Researcher: The binder covers a largely helical surface, with adjoining loops, on the toxin component of a Streptomyces Fic family toxin-antitoxin system.

The target sequence is: MDLTIDLPWLLELARTQLGDPDVTDWGALEAARARHCFRVMDGLIYDQPHHRAAALFHSLCRVPALEHSNALFGITVAAGYLHASGRTARFTAKEAADLAEQVTAGDVDIRALADTLKEWTERA

The starting design, an 89-residue minibinder, is: MNLVEEFKEAIRKNKSKEEAKPLLEFAEEYRKKYDSEEYFEEYSEYLKEFEEYGGGGYPPFFSIRFIAFLMLAFFYDELKELYEEMENE

Predicted complex (target, then binder):
Amino acid sequence: MDLTIDLPWLLELARTQLGDPDVTDWGALEAARARHCFRVMDGLIYDQPHHRAAALFHSLCRVPALEHSNALFGITVAAGYLHASGRTARFTAKEAADLAEQVTAGDVDIRALADTLKEWTERA
Amino acid sequence: MNLVEEFKEAIRKNKSKEEAKPLLEFAEEYRKKYDSEEYFEEYSEYLKEFEEYGGGGYPPFFSIRFIAFLMLAFFYDELKELYEEMENE
């Protein structure tokens, strides 16, 4: 299943869940959207749900699009994407905060992030 | 501001204490159901509807509401802490 999201979905999530922060970088927002669903002849570059969730999370944390709450935005979008894809992730607030700090600091690349998100979807 | 504080501020900005009480009560119930087979089956039927749409790139607003509830369940302890800090109105 190749669920993809668009800007209206991202904006509605930010509006309703994050206290309606101003968008300070529309290019960053569109870049995250475009990244997760980028296609070549063979299909999606990020061909698994946890890879697409990681693409969204990584971009939204690394290149802030909102005046505030970019870390929360990233994890919320990623968790929501995985849940909508039938791959509900399990994590604690501490785990989410630690992961988002690592991504924001540039300490975790998109592949390592995807592996972590996958592990979180496989918890009993 | 870290992620947990961002979560709390988003709730504080948009909800009074009276409005947050039902959210806290729902989050407590929902976290108990989060891993349940019943919840997973209900959500699986919802996902089949997305597949019939041809995998459209935009989940319906109902999906956004489930995402909101999922985050409340994950952050239940933090939501409870916030609720106890909020002023009665």

Modeller: All structures and binding effects here are computed predictions, not experimental measurements. Each round is compared with the template, the best design so far.

Researcher: The first replacement is A68H, in the binder's fourth helix, where Ala68 rests against the target's Gln17. What does it do to predicted affinity?

Modeller: Raises it, so His68 enters the template. It still meets Gln17, and the backbone of binder Ile64 gains a hydrogen bond to that glutamine. The polar ring may help position Gln17.

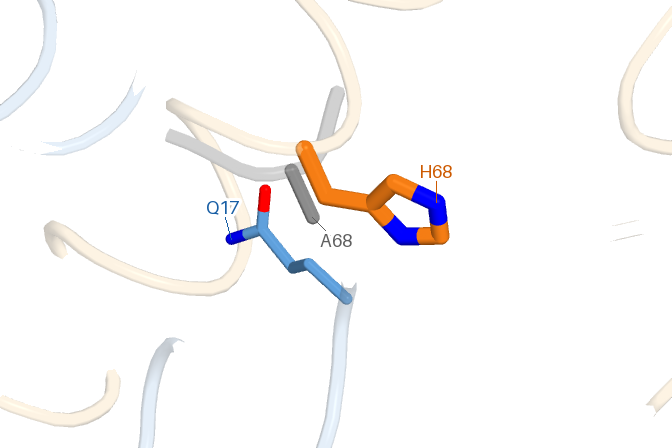
A68H beside target Gln17, with the old side chain gray, the new one orange and target residues blue. The close-ups each come from a single predicted structure, whose polar contacts are dashed; only those that persist from model to model count as bonds in the text.

Researcher: S63L and F74Y come together in that helix. Ser63 has no steady contact, while Phe74 lies against target Ala89, Arg90 and Phe91. What is the expected affinity change?

Modeller: An increase, and both are kept. Leu63 grazes target Ala84. Tyr74 stays on Phe91 and hydrogen-bonds to the Ala89 backbone, while binder Pro59 gains target Ile5 and Trp9. A hydroxyl plausibly suits that loop's backbone, but neither replacement can be credited alone.

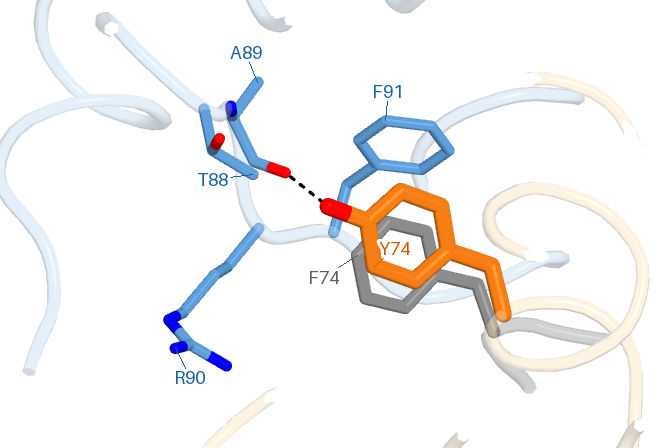
F74Y with target Thr88, Ala89, Arg90 and Phe91.

Researcher: Tyr43, in the binder's third helix, touches target His83 and hydrogen-bonds to its backbone. With Y43K, would the predicted binding be poorer?

Modeller: No, about as good as before, and the template stands. Lys43 still touches His83 and hydrogen-bonds to target Thr88 instead. The aromatic ring appears dispensable.

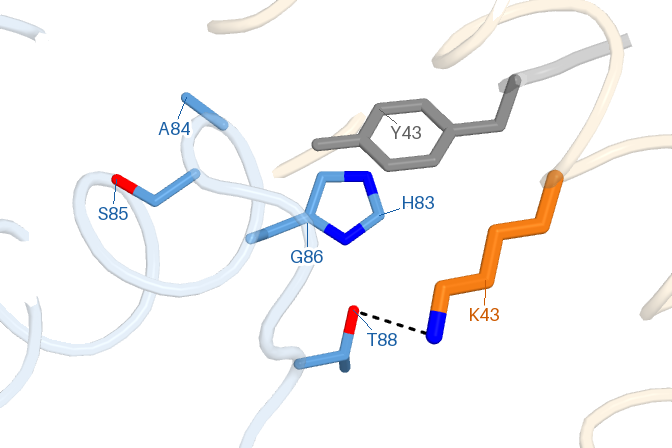
Y43K with target His83, Ala84, Ser85, Gly86 and Thr88.

Researcher: Asp35, in the binder's second helix, forms a salt bridge with target Arg90. Does D35I make a better binder in the model?

Modeller: No, a worse one, so Asp35 stays. Ile35 has no steady contact, and binder Tyr34 loses Arg90 too. Removing a negative charge near the arginine probably outweighs the contacts gained elsewhere, with target Thr88 and Ala84.

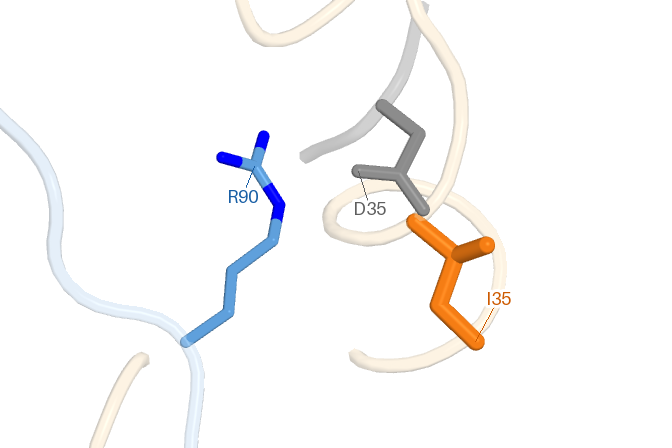
D35I with target Arg90.

Researcher: Ile64, in the binder's fourth helix, sits against target Trp9, Glu12 and Leu13. Is predicted binding gained or reduced with I64Y?

Modeller: Greatly reduced, and Ile64 remains. The variant has no reliable placement on the target, so its contacts are unknown. Tyrosine may simply be too bulky for this spot.

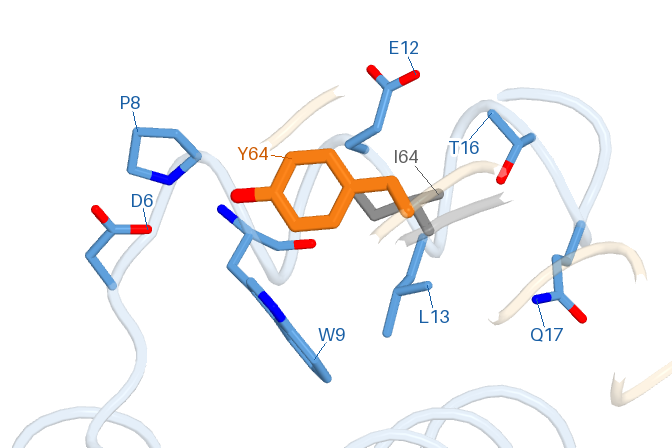
I64Y with nearby target residues, including Trp9, Glu12 and Leu13.

Researcher: Further along that helix, Phe75 touches target Ala93. What does F75L do to modelled affinity?

Modeller: Reduces it sharply, so Phe75 stays. Again the complex cannot be modelled with confidence. Leucine is also hydrophobic, which suggests that the ring's size or flat shape matters.

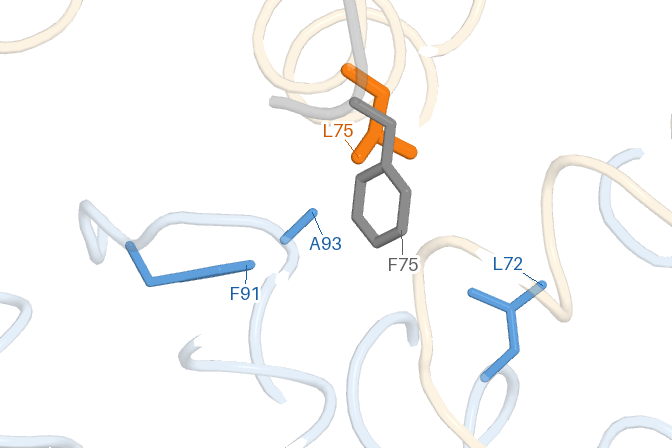
F75L, with the variant laid onto the earlier design's pose, beside target Leu72, Phe91 and Ala93.

Researcher: Next come V4I, Y34I, Y39V and F40D together. Val4, in the binder's first helix, touches target Ala93, and Tyr34 lies against Thr88 and Arg90. In the following loop, Tyr39 touches and hydrogen-bonds to target His83, while Phe40 has no steady partner. What affinity change is expected?

Modeller: An increase, and all four join the template. Ile4 reaches target Ala97 as well as Ala93, and the Ile34 backbone hydrogen-bonds to Arg90. Val39 and Asp40 make no steady contact. Fuller coverage of the alanines may help, but the individual effects cannot be separated.

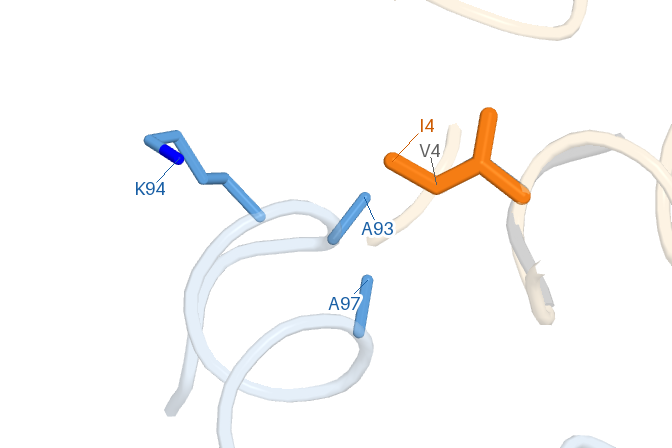
V4I with target Ala93, Lys94 and Ala97.

Researcher: Binder Tyr43 now hydrogen-bonds to the backbone of target His83 and Ala84, and still lies against His83. Suppose Y43A were present. Would the model give a poorer binder?

Modeller: No, a comparable one, and Tyr43 is retained. Ala43 touches His83 without those bonds. Binder Asp40 gains a salt bridge with target Arg90, and binder Leu47 meets Ser85, which may compensate. As with lysine, the position seems tolerant.

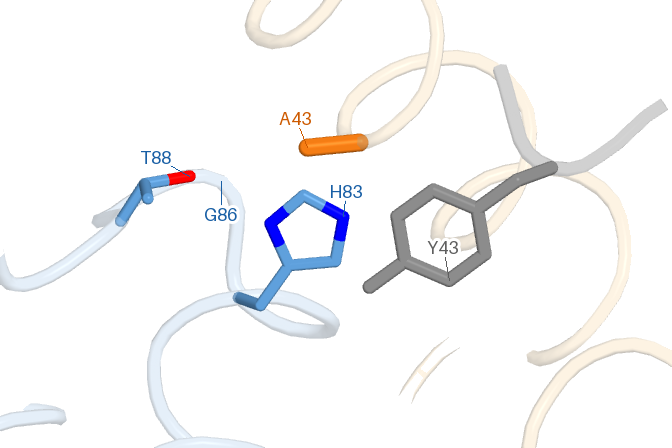
Y43A, with the old binder laid onto the new pose, beside target His83, Gly86 and Thr88.

Researcher: Binder His68 rests on target Gln17. Does H68R improve predicted binding?

Modeller: No, it worsens it, so histidine stays. Arg68 only brushes target Thr16 and Gln17. Binder Phe66 gains His83, but binder Phe7 loses Leu72. A compact ring probably sits against the glutamine better than either a long, charged chain or a small alanine.

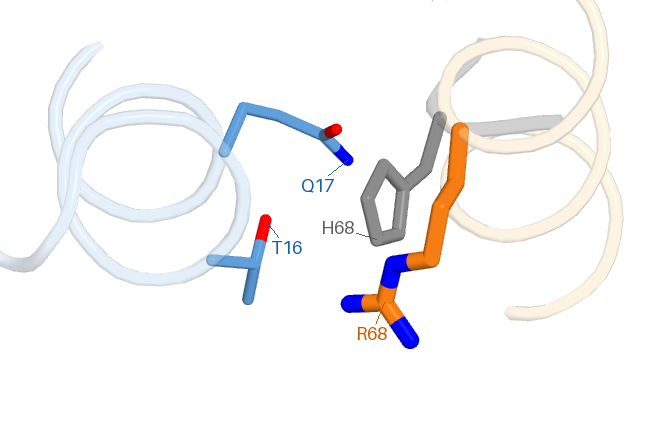
H68R with target Thr16 and Gln17.

Researcher: Leu70, in the binder's fourth helix, contacts target His83. Is modelled binding gained or reduced with L70M?

Modeller: Gained, and Met70 is carried forward. It keeps His83 and adds target Ala79, although binder Phe7 loses Leu72. The flexible, unbranched chain likely reaches further across the target helix.

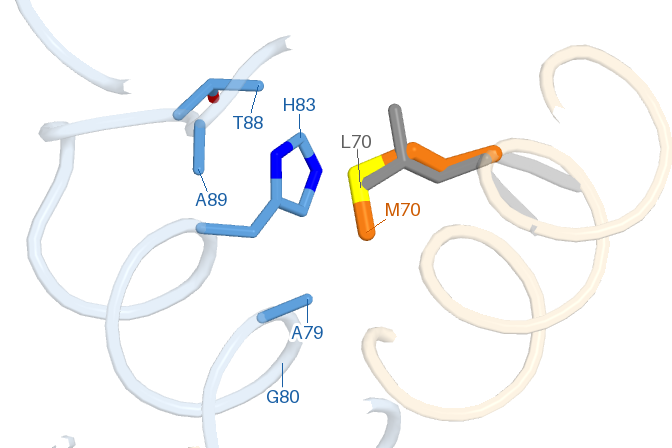
L70M with target Ala79, Gly80, His83, Thr88 and Ala89.

Researcher: Tyr46, in the binder's third helix, lies against target Ala84 and hydrogen-bonds to its backbone. What does Y46I do to computed affinity?

Modeller: Reduces it, and the template keeps Tyr46. Ile46 has no steady contact. Shorter and lacking a hydroxyl, it presumably cannot replace either interaction, and a backbone hydrogen bond from binder Ile34 to target Arg90 does not make up the loss.

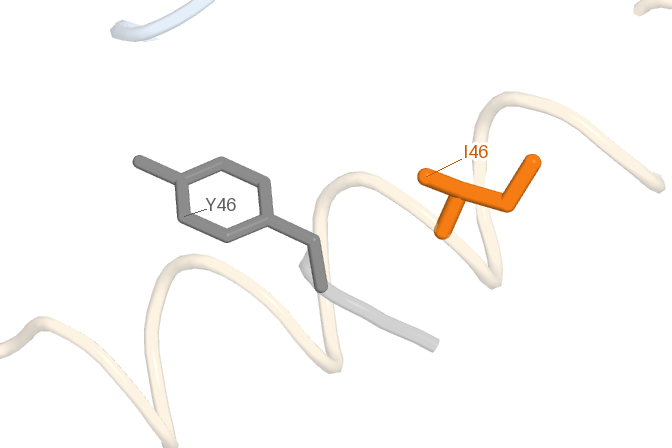
Y46I, with the old binder laid onto the new pose and no target residue close enough to draw.

Researcher: In the present template, binder Asp35 has no steady target contact. What is the expected affinity change for D35E?

Modeller: An increase, so Glu35 is adopted. It has no steady contact either, though binder Phe50 gains target Ser85. The local contacts don't explain the result. Unlike isoleucine, glutamate preserves the charge, and it generally favors a helix more than aspartate does, which may help.

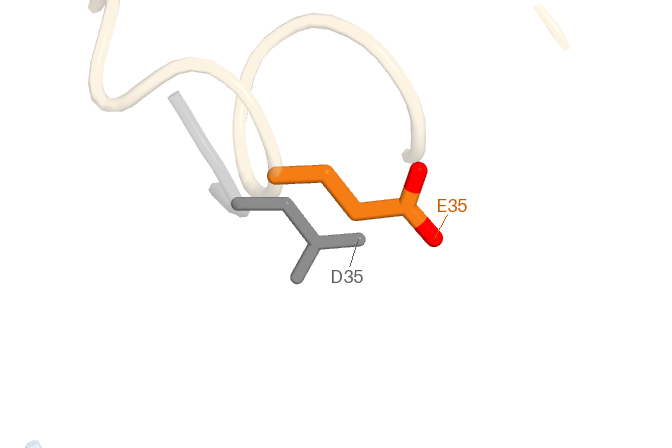
D35E, with no target residue close enough to draw.

Researcher: Ile67, in the binder's fourth helix, nestles against target Trp9 and Gly80. With I67L, would the predicted binding be poorer?

Modeller: Yes, much poorer, so Ile67 stays. Leu67 keeps Gly80 but trades Trp9 for Leu13, Gln17 and Ala79. Other contacts appear, yet binder Tyr46 loses Ala84 and binder Phe50 loses Ser85. Moving the side chain's branch point seems to disturb the wider fit.

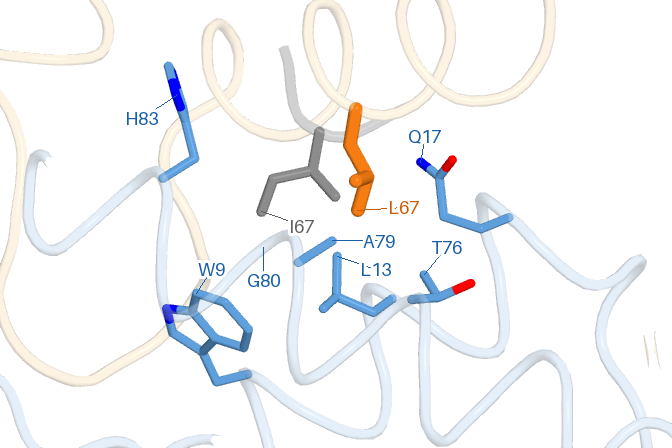
I67L with nearby target residues, including Trp9, Leu13, Gln17, Ala79 and Gly80.

Researcher: K8A and L47I come as a pair. Lys8, in the binder's first helix, has no steady contact, and Leu47, in the third, skims target Gly86. Do they make a better binder in the model?

Modeller: No, a far worse one, and neither is kept. Ala8 has no steady partner, and Ile47 just reaches target Ala84. Again binder Tyr46 and Phe50 lose Ala84 and Ser85. The third helix may shift, but either replacement could be responsible.

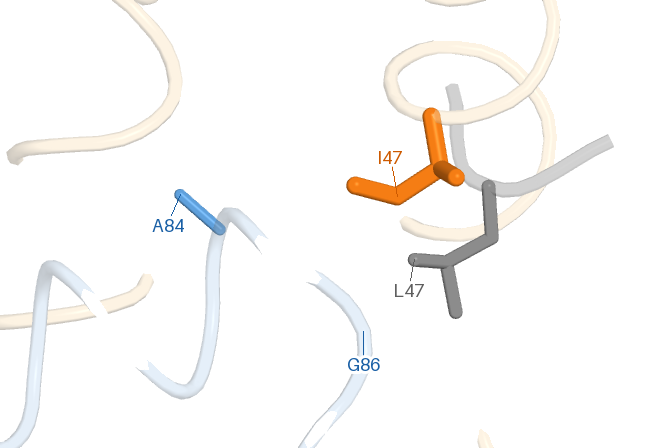
L47I with target Ala84 and Gly86.

Researcher: Met71, in the binder's fourth helix, rests on target Thr76. Is predicted binding gained or reduced with M71K?

Modeller: Greatly reduced, so Met71 remains. Lys71 leaves Thr76 and hydrogen-bonds to the side chain and backbone of target Gln17. Despite gains at Arg90 and His83, the third helix loses those same contacts with Ala84 and Ser85. A charge is probably costly in this largely nonpolar setting, even with hydrogen bonds available.

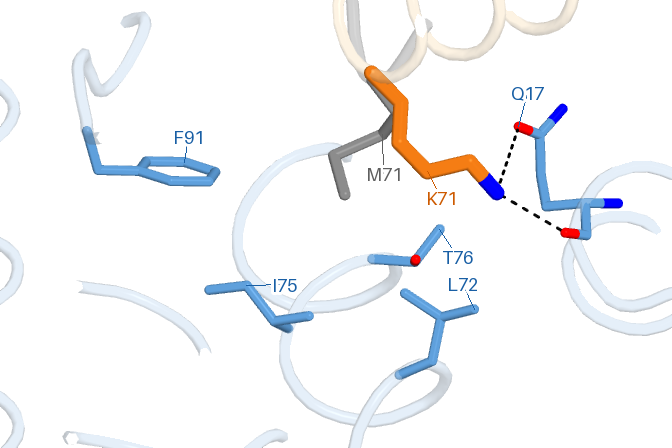
M71K with target Gln17, Leu72, Ile75, Thr76 and Phe91.

Researcher: Gly57, in a binder loop, makes a backbone-to-backbone hydrogen bond with target Thr4. What does G57D do to predicted affinity?

Modeller: Reduces it, so glycine stays. Asp57 only grazes target Leu3 and Thr4. Binder Gly55 and Glu6 also lose their hydrogen bonds to the backbone of Leu3 and Ala71, respectively. The loop probably needs glycine's conformational freedom to pair with the target's N-terminal segment.

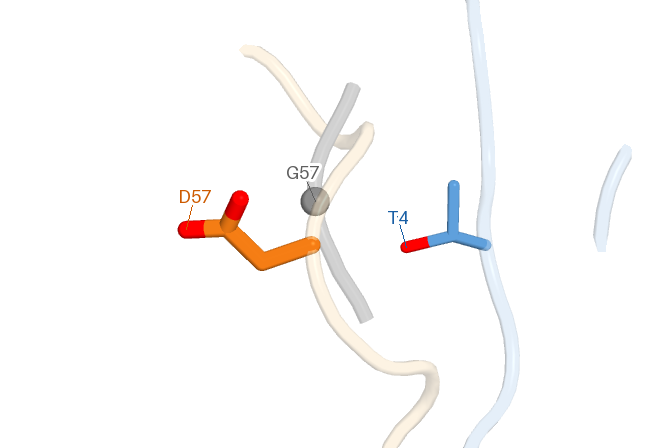
G57D with target Thr4.

Researcher: Which design comes out best overall?

Modeller: The template from the D35E round, carrying V4I, Y34I, D35E, Y39V, F40D, S63L, A68H, L70M and F74Y. It is predicted to bind far better than the start, with a confidently modelled interface.

Its sequence is: MNLIEEFKEAIRKNKSKEEAKPLLEFAEEYRKKIESEEVDEEYSEYLKEFEEYGGGGYPPFFLIRFIHFMMLAYFYDELKELYEEMENE

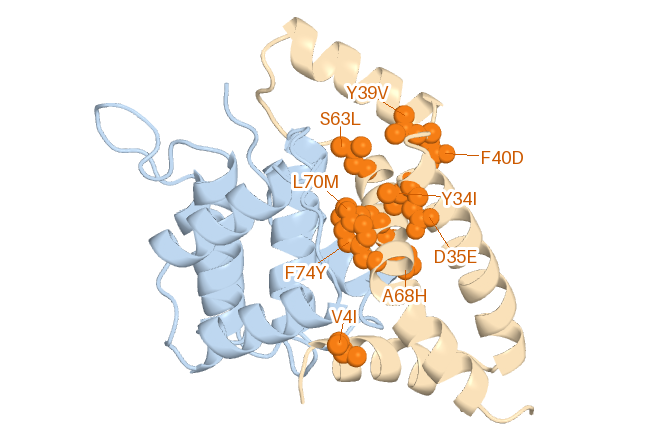
The whole final complex, with the target pale blue, the binder pale orange and side chains that differ from the start as orange spheres.

Researcher: So what does this target want from a binder?

Modeller: The predictions favor a closely fitted, mostly hydrophobic fourth helix. That means isoleucines at 64 and 67 against target Trp9, methionines at 70 and 71 against Ala79, His83 and Thr76, and phenylalanine at 75 against Ala93. Histidine at 68 suits target Gln17.

Around that core, they favor Tyr46 reaching the backbone of target Ala84, Gly57 pairing with Thr4, and an acidic residue at 35, preferably glutamate. Binder Ile4, Leu63 and Tyr74 also contact the target, though each arrives with other replacements. Position 43 accepts tyrosine, lysine or alanine.

The models argue against extra bulk at 64, leucine at 67 or 75, a long positive side chain at 68 or 71, isoleucine at 35 or 46, aspartate at 57, and K8A combined with L47I. Even a conservative replacement can upset the predicted fit, and new contacts may come at the expense of those elsewhere.